# Mutating a nanobody against a putative acyl carrier protein

The target is a putative acyl carrier protein from Actinomycetes.

Target sequence: MEDRIIAIVLAHTSLGAAGTVLGNDTDLWAAGMSSVHSVNVMMAVEDEFDIEFPEELLTRATFTSVASIAAAVRSQSADVAMASA

Starting nanobody, numbered sequentially along its chain: QVQLQESGGGLVQAGGSLRLSCAASGRTLRYYVIGWFRQAPGKEREFVAAITWSGGRTKYVDSVKGRFTISRDNSKNTVYLEMNSLKPEDTAVYYCGAGPILVFDDFGVDDADYWGQGTQVTVSS

Structure prediction before any mutation:
Amino acid sequence: MEDRIIAIVLAHTSLGAAGTVLGNDTDLWAAGMSSVHSVNVMMAVEDEFDIEFPEELLTRATFTSVASIAAAVRSQSADVAMASA
Amino acid sequence: QVQLQESGGGLVQAGGSLRLSCAASGRTLRYYVIGWFRQAPGKEREFVAAITWSGGRTKYVDSVKGRFTISRDNSKNTVYLEMNSLKPEDTAVYYCGAGPILVFDDFGVDDADYWGQGTQVTVSS
């Protein structure tokens, strides 16, 4: 999961072009992820994992690191699966 | 990809009220904050109020707190600014703007990627 989120961040932000080394705990905002690119990251994460984040998770804190994004994705995968039943 | 159109501006006497509307259209509006901004002649555009697309979070500039209310209808693509106890210093062109939801806490003029054309509000003394 985390590797897929890293790929999304590198593909949709300037961090990939800058040669930034992304760990699971790297602060994405401090590393240079712009607010403009964050819309593309949010969209790509929801599409990749087939989920829809509730608004309370669409926050700067949730998108601070790969680990925090992964935790949010894990919290929603079971709820989305149950809702679609 | 977000389109915004303001309406509801006009001339009103001090102490009066107006309600502005911002009709939004586009894909994926849930990833955006919608805000109201204003620009008086010869001044810089300034933040007035903002709301998340779901309506769960709101914020205001201090000078309008208790007088202005930002809201939206749950079933509509429209954001409202109810302006009460209007003062001559509220005279401005009012714009709605949209930017990424992740920057809601610091949402300002530089964070809005999409703008409407503006609607004039004039408050006479």

Every structure and outcome here is predicted, and none comes from a binding measurement.

## p.Pro100Tyr

Binder Pro100, in CDR3, rests against target Ser35 and Val39. Should a mutant with tyrosine here bind worse than the starting design, which is the first baseline?

Result: Yes, it is predicted to bind worse. Tyr100 keeps both contacts and adds target Val36, but binder Tyr32 loses its packing on target Val39. The bulky ring may crowd its neighbour off this helix. Proline stays.

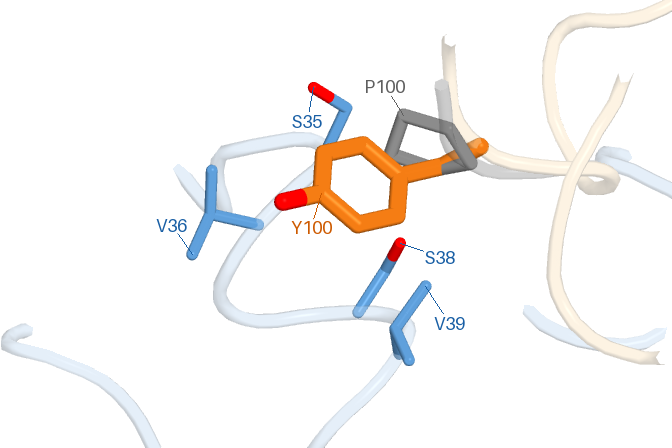
p.Pro100Tyr, with the old side chain in gray, the new in orange, and target Ser35, Val36, Ser38 and Val39 in blue. Only one of the repeated predictions is pictured each time, with dashes for its possible hydrogen bonds; some don't hold up in repeat predictions, and the text doesn't count them.

## p.Arg30His/p.Val103Ser

In CDR1, binder Arg30 forms a salt bridge with target Glu46, packs against target Glu52 and hydrogen-bonds to the target's Phe53 backbone. In CDR3, Val103 only grazes target Ser35. Is this pair of mutations an upgrade?

Result: No, a predicted downgrade, and neither is kept. Ser103 gains a hydrogen bond to target Ser35, but His30 merely brushes target Glu46. Histidine, shorter and mostly neutral, probably cannot replace arginine's reach and charge, although this mutant does not separate the two mutations.

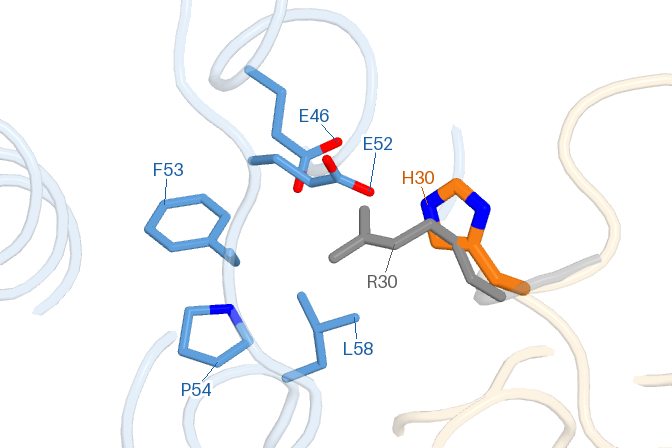
p.Arg30His beside target Glu46, Glu52 and Phe53.

## p.Tyr32Thr

Binder Tyr32, in CDR1, lies against target Val39. Is threonine here an improvement or a regression?

Result: A regression in predicted binding, so tyrosine stays. Thr32 has no lasting contact with the target, and new packing between binder Thr28 and target Val39 does not compensate. Threonine seems too short to cover the surface that the ring does.

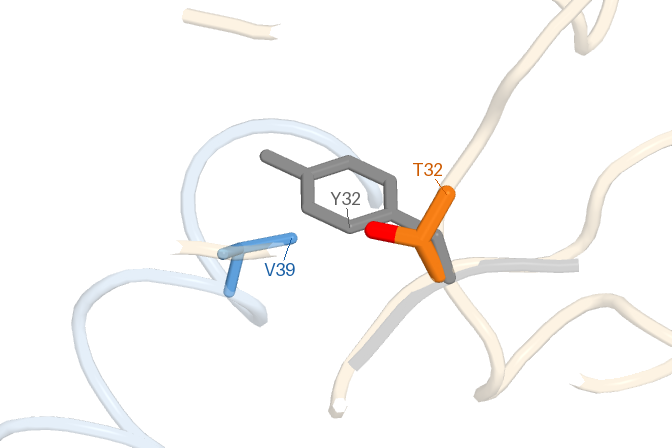
p.Tyr32Thr beside target Val39.

## p.Leu102Pro

Binder Leu102, in CDR3, nestles among target Trp29, Ser38, Met42, Leu58, Thr59 and Phe63, a largely hydrophobic pocket. What does proline do to the strength of the complex?

Result: It is predicted to weaken it and is dropped. Pro102 touches target Trp29, Met42, Thr59 and Arg60. Binder Ile101 loses target Met42, while binder Arg30 gains a salt bridge with target Glu52. Proline restricts the backbone and has no amide hydrogen, which may disturb how the loop sits.

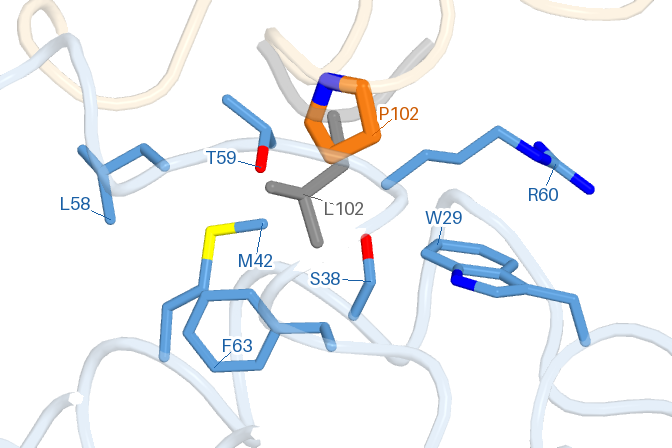
p.Leu102Pro among target Trp29, Met42, Leu58, Thr59, Arg60 and Phe63.

## p.Leu102Ile

Suppose binder Leu102, which reaches target Met42, Leu58 and Phe63 in that pocket, becomes its isomer isoleucine. What happens to binding?

Result: Little change is predicted, and the baseline keeps leucine. Ile102 gives up those contacts, retains target Trp29, Ser38 and Thr59, and adds target Ser35 and Arg60. An equally large hydrophobic residue with an ordinary backbone can apparently find a different but comparable fit.

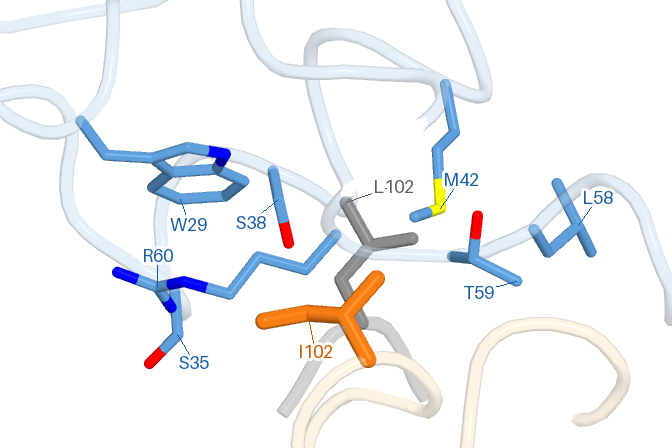
p.Leu102Ile among target Trp29, Ser35, Ser38, Met42, Leu58, Thr59 and Arg60.

## p.Thr28Val

Binder Thr28, in CDR1, leans on target Met43. How does valine, with a methyl in place of the hydroxyl, change affinity?

Result: Predicted affinity is about the same, and threonine stays. Val28 also meets target Met43, suggesting that this contact does not depend on the hydroxyl.

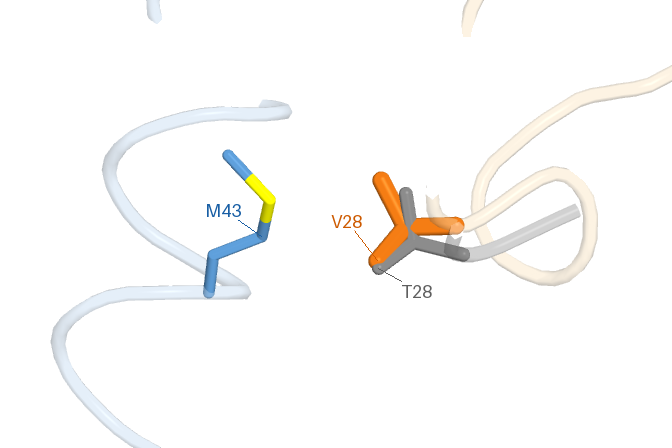
p.Thr28Val beside target Met43.

## p.Asp113Ser

Binder Asp113, in CDR3, makes only glancing contact with target Val36. Should the serine mutant bind worse than the baseline?

Result: No, it is predicted to bind better, and p.Asp113Ser joins the baseline. Ser113 touches target Val36 just as lightly, so contacts do not explain the gain. Removing a negative charge may ease repulsion from this acidic target.

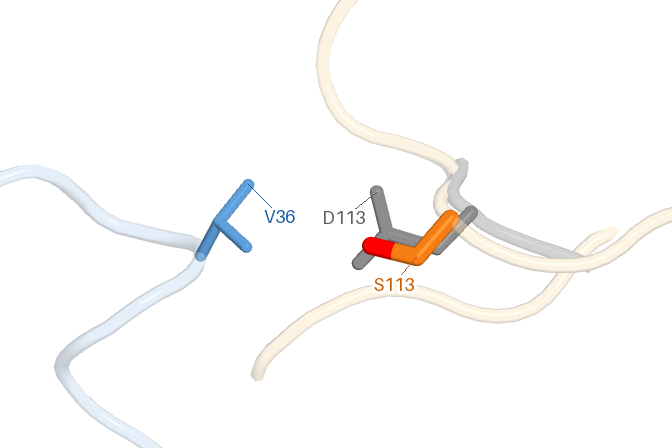
p.Asp113Ser beside target Val36.

## p.Tyr32Leu

The aromatic ring of binder Tyr32 sits against target Val39. Is aliphatic leucine an upgrade?

Result: No, it is computed to be a downgrade and is set aside. Leu32 scarcely reaches target Val39. Hydrophobicity alone seems insufficient here, and the length or flat face of tyrosine may matter.

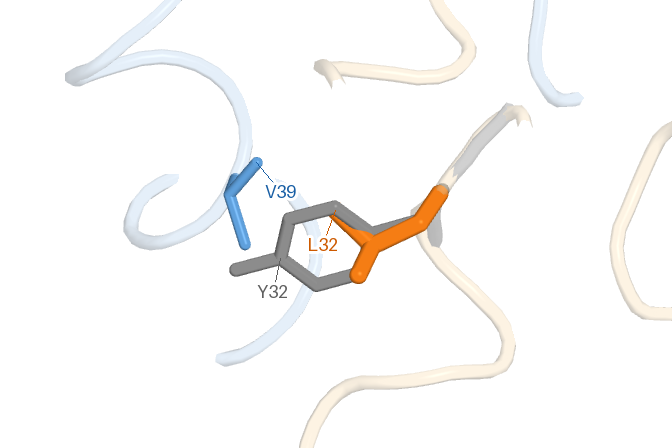
p.Tyr32Leu beside target Val39.

## p.Thr28Tyr

Binder Thr28 presents a small side chain to target Met43. Is the much larger tyrosine an improvement or a regression?

Result: Neither; predicted binding is on par with the baseline, which keeps threonine. Tyr28 still packs against target Met43. As valine also makes little difference, this position probably has room to spare and little to gain from filling it.

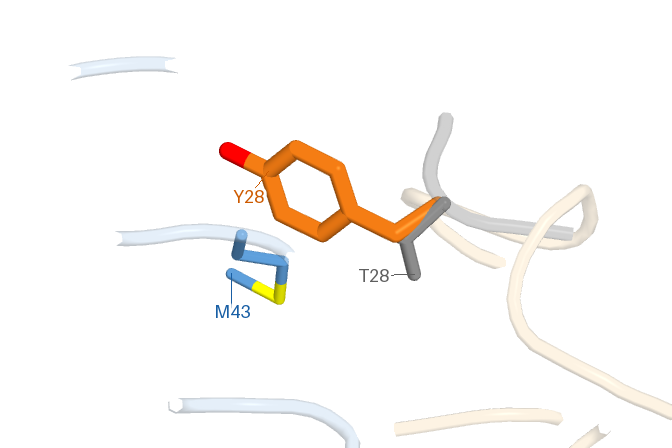
p.Thr28Tyr beside target Met43.

## p.Tyr32Val

This mutation replaces binder Tyr32, the partner of target Val39, with compact, branched valine. What does it do to the strength of the complex?

Result: It greatly weakens the modelled complex, and tyrosine stays. Val32 makes no stable target contact. Threonine, leucine and valine all appear to lack the necessary reach, though the contacts do not show why valine costs so much.

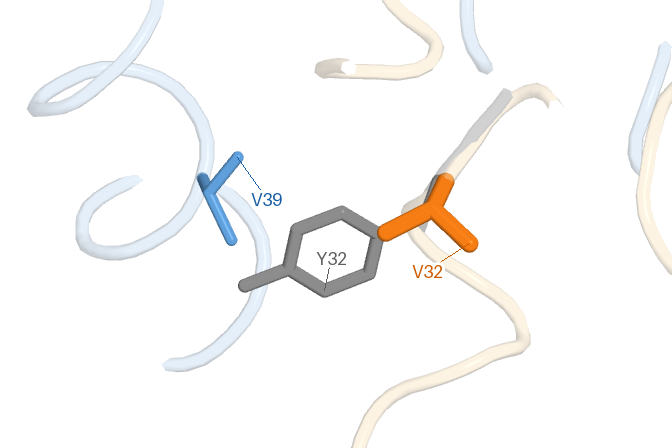
p.Tyr32Val beside target Val39.

## p.Gly55Ser/p.Pro100Ala

Binder Gly55, in CDR2, just brushes target Glu55, while binder Pro100 rests on target Ser35 and Val39. Suppose they become serine and alanine, respectively. What happens to binding?

Result: It is expected to improve, and both mutations join p.Asp113Ser in the baseline. Binder Ser55 hydrogen-bonds to target Glu55 through both backbone and side chain, and Ala100 keeps only target Ser35. Binder Ser54 trades its side-chain hydrogen bond to target Glu55 for packing, and binder Leu102 loses target Ser38.

Serine's hydroxyl suits a carboxylate, and alanine may let CDR3 relax. Either could account for the gain, since neither is tested alone.

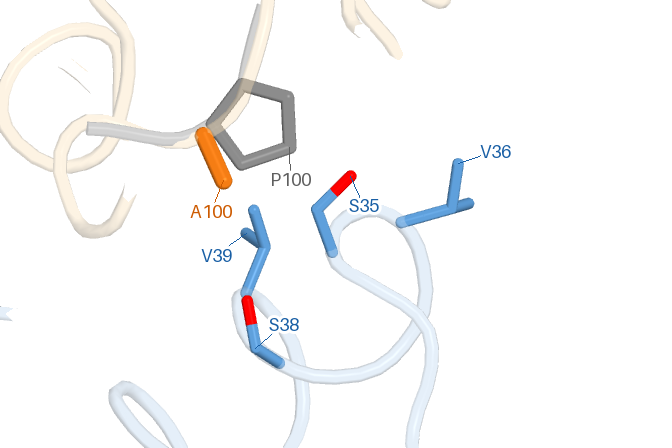
p.Pro100Ala beside target Ser35, Val36, Ser38 and Val39.

## p.Tyr31Ser/p.Ile101Glu

Binder Tyr31, in CDR1, lies across target Val39, Met42, Met43 and Glu46, hydrogen-bonding to the last. Binder Ile101, in CDR3, contacts target Met42, Glu55 and Leu58. How do these mutations change affinity?

Result: They sharply lower predicted affinity and are discarded. The mutant cannot be placed reliably on the target, so its contacts are unknown. Serine removes a broad ring, and glutamate brings negative charge to a hydrophobic patch beside target Glu55. Either or both could be responsible.

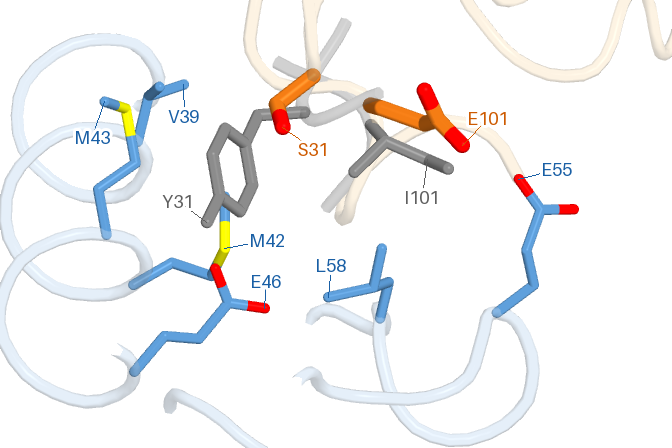
p.Tyr31Ser/p.Ile101Glu with target Val39, Met42, Met43, Glu46, Glu55 and Leu58.

## p.Thr52Tyr

Binder Thr52, in CDR2, both packs against target Glu55 and hydrogen-bonds to it. Should the tyrosine mutant bind worse than the baseline?

Result: Yes, predicted binding is far worse, so threonine stays. Tyr52 keeps the packing but loses the hydrogen bond. In CDR3, Leu102 loses a backbone hydrogen bond with target Arg60, and Val103 leaves target Ser35. Binder Arg30 does gain a salt bridge with target Glu52. The large ring probably misplaces the hydroxyl and shifts the binder as a whole.

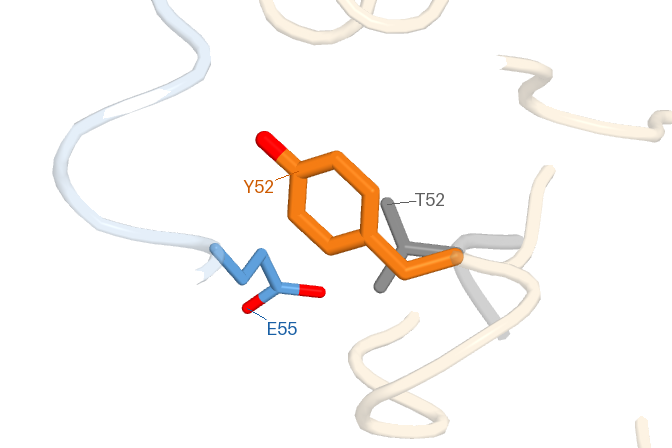
p.Thr52Tyr beside target Glu55.

## p.Arg30Phe

Binder Arg30 engages target Glu46, Glu52 and the Phe53 backbone. Is phenylalanine, large but uncharged, an upgrade?

Result: No, a predicted downgrade, and arginine remains. Phe30 has no persistent target contact. Binder Ser54 loses its hold on target Glu55, and binder Val103 moves from target Ser35 to Arg60. Binder Arg57 gains a salt bridge with target Glu55, and binder Ala100 a backbone hydrogen bond to target Ser35, but these do not compensate. This acidic patch apparently favors a long, positive hydrogen-bond donor, consistent with the histidine mutant.

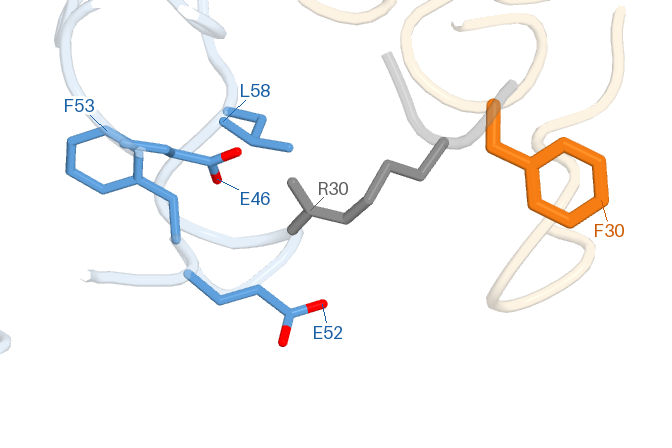
p.Arg30Phe beside target Glu46, Glu52, Phe53 and Leu58.

## p.Thr28Ser/p.Tyr31Leu

Binder Thr28 touches target Met43, and binder Tyr31 spans the target helix from Val39 to its hydrogen-bond partner Glu46. Is this double mutant an improvement or a regression?

Result: Neither; it is predicted to perform on par, and the baseline is unchanged. Ser28 keeps target Met43. Leu31 loses target Val39 and Glu46 but packs against target Met42, Met43 and Leu58. Binder Arg27 and Arg30 gain salt bridges with target Asp47 and Glu52, respectively, while binder Ser54 loses its backbone hydrogen bond to target Glu55. Hydrophobic packing and the new charge pairs may offset the losses.

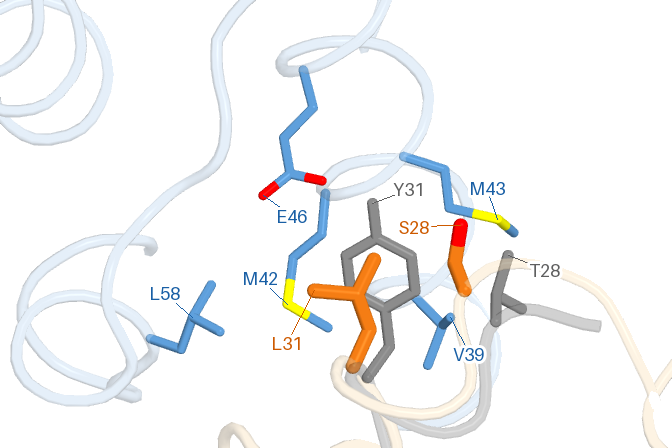
p.Thr28Ser/p.Tyr31Leu with target Val39, Met42, Met43, Glu46 and Leu58.

## p.Val109Asp

Binder Val109, in CDR3, makes no regular contact with the target. What does aspartate here do to the strength of the complex?

Result: It weakens the modelled complex and is not kept. Asp109 also stays clear of the target, so contacts offer no explanation. The added negative charge may repel the acidic target or unsettle the loop.

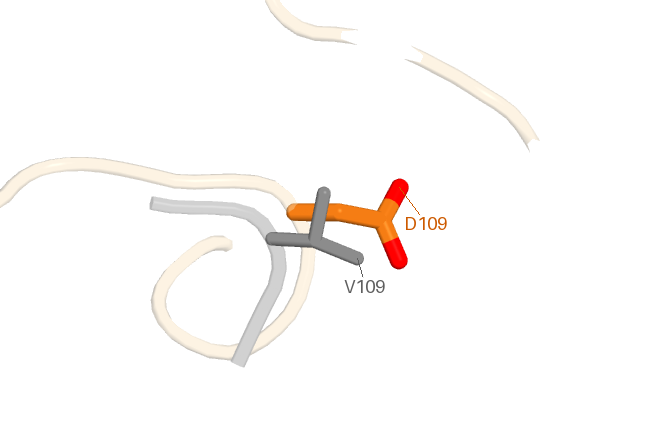
p.Val109Asp, with no target residue close enough to be drawn.

## p.Thr52Ala

Suppose binder Thr52, which packs against and hydrogen-bonds to target Glu55, shrinks to alanine. What happens to binding?

Result: It is expected to weaken, so threonine stays. Ala52 hardly touches target Glu55, binder Ser54 loses its contacts there, and binder Thr28 leaves target Met43. Salt bridges from binder Arg30 to target Glu52 and from binder Arg57 to target Glu55 do not make up the difference. Together with the tyrosine mutant, this suggests a need for a hydroxyl on a compact side chain.

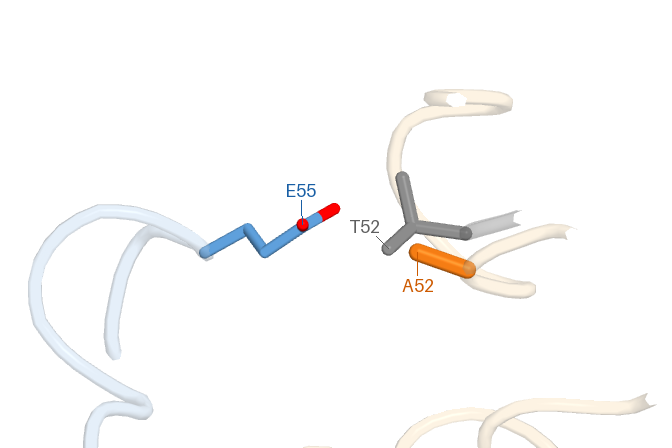
p.Thr52Ala beside target Glu55.

## p.Phe107Leu

Binder Phe107, in CDR3, has no sustained contact with the target. How does leucine here change affinity?

Result: It raises predicted affinity and joins the baseline. Leu107 does not engage the target either, but binder Asp111 gains a hydrogen bond to target Ser35. Binder Thr52 loses its packing on target Glu55 while keeping its hydrogen bond. The effect is probably indirect, with the smaller side chain letting CDR3 settle differently.

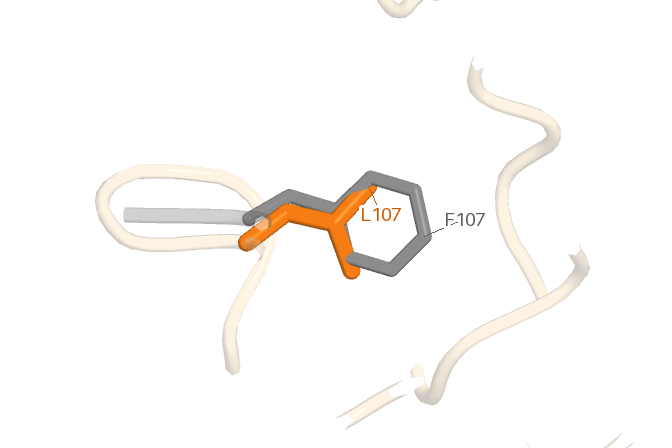
p.Phe107Leu, with no target residue close enough to be drawn.

## The final design

The best design carries p.Gly55Ser/p.Pro100Ala/p.Phe107Leu/p.Asp113Ser. It is predicted to bind far better than the starting nanobody, and its interface is modelled with confidence.

Final sequence: QVQLQESGGGLVQAGGSLRLSCAASGRTLRYYVIGWFRQAPGKEREFVAAITWSSGRTKYVDSVKGRFTISRDNSKNTVYLEMNSLKPEDTAVYYCGAGAILVFDDLGVDDASYWGQGTQVTVSS

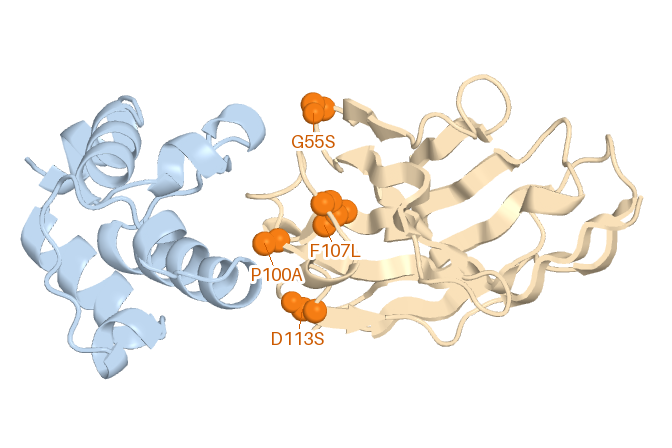
The whole final complex, with the target in pale blue, the binder in pale orange and the side chains that differ from the start as orange spheres.

## What this target wants from a binder

The predictions favor a hydrophobic centre. Binder Tyr31, Ile101 and Leu102 gather around target Met42, with Leu102 extending to target Trp29, Leu58 and Phe63. Isoleucine is tolerated at binder position 102, as is leucine at 31 when paired with p.Thr28Ser. At 32, tyrosine covers target Val39 better than any smaller residue tried.

Around this centre, they favor partners for the target's acidic residues: binder Arg30 for target Glu46, and the small hydrogen-bond donors Thr52, Ser54 and Ser55 of CDR2 for target Glu55. Binder Ser55 is supported only in combination with Ala100. Position 28 accepts varied side chains, while Leu107 and Ser113 help with little or no direct contact.

In the binder, the predictions argue against tyrosine at 52 or 100, alanine at 52, proline at 102, shortening Tyr32, losing the charge of Arg30, and combining serine at 31 with glutamate at 101. The outcomes at 109 and 113 also suggest avoiding negative charge in CDR3 where it has no partner on the target.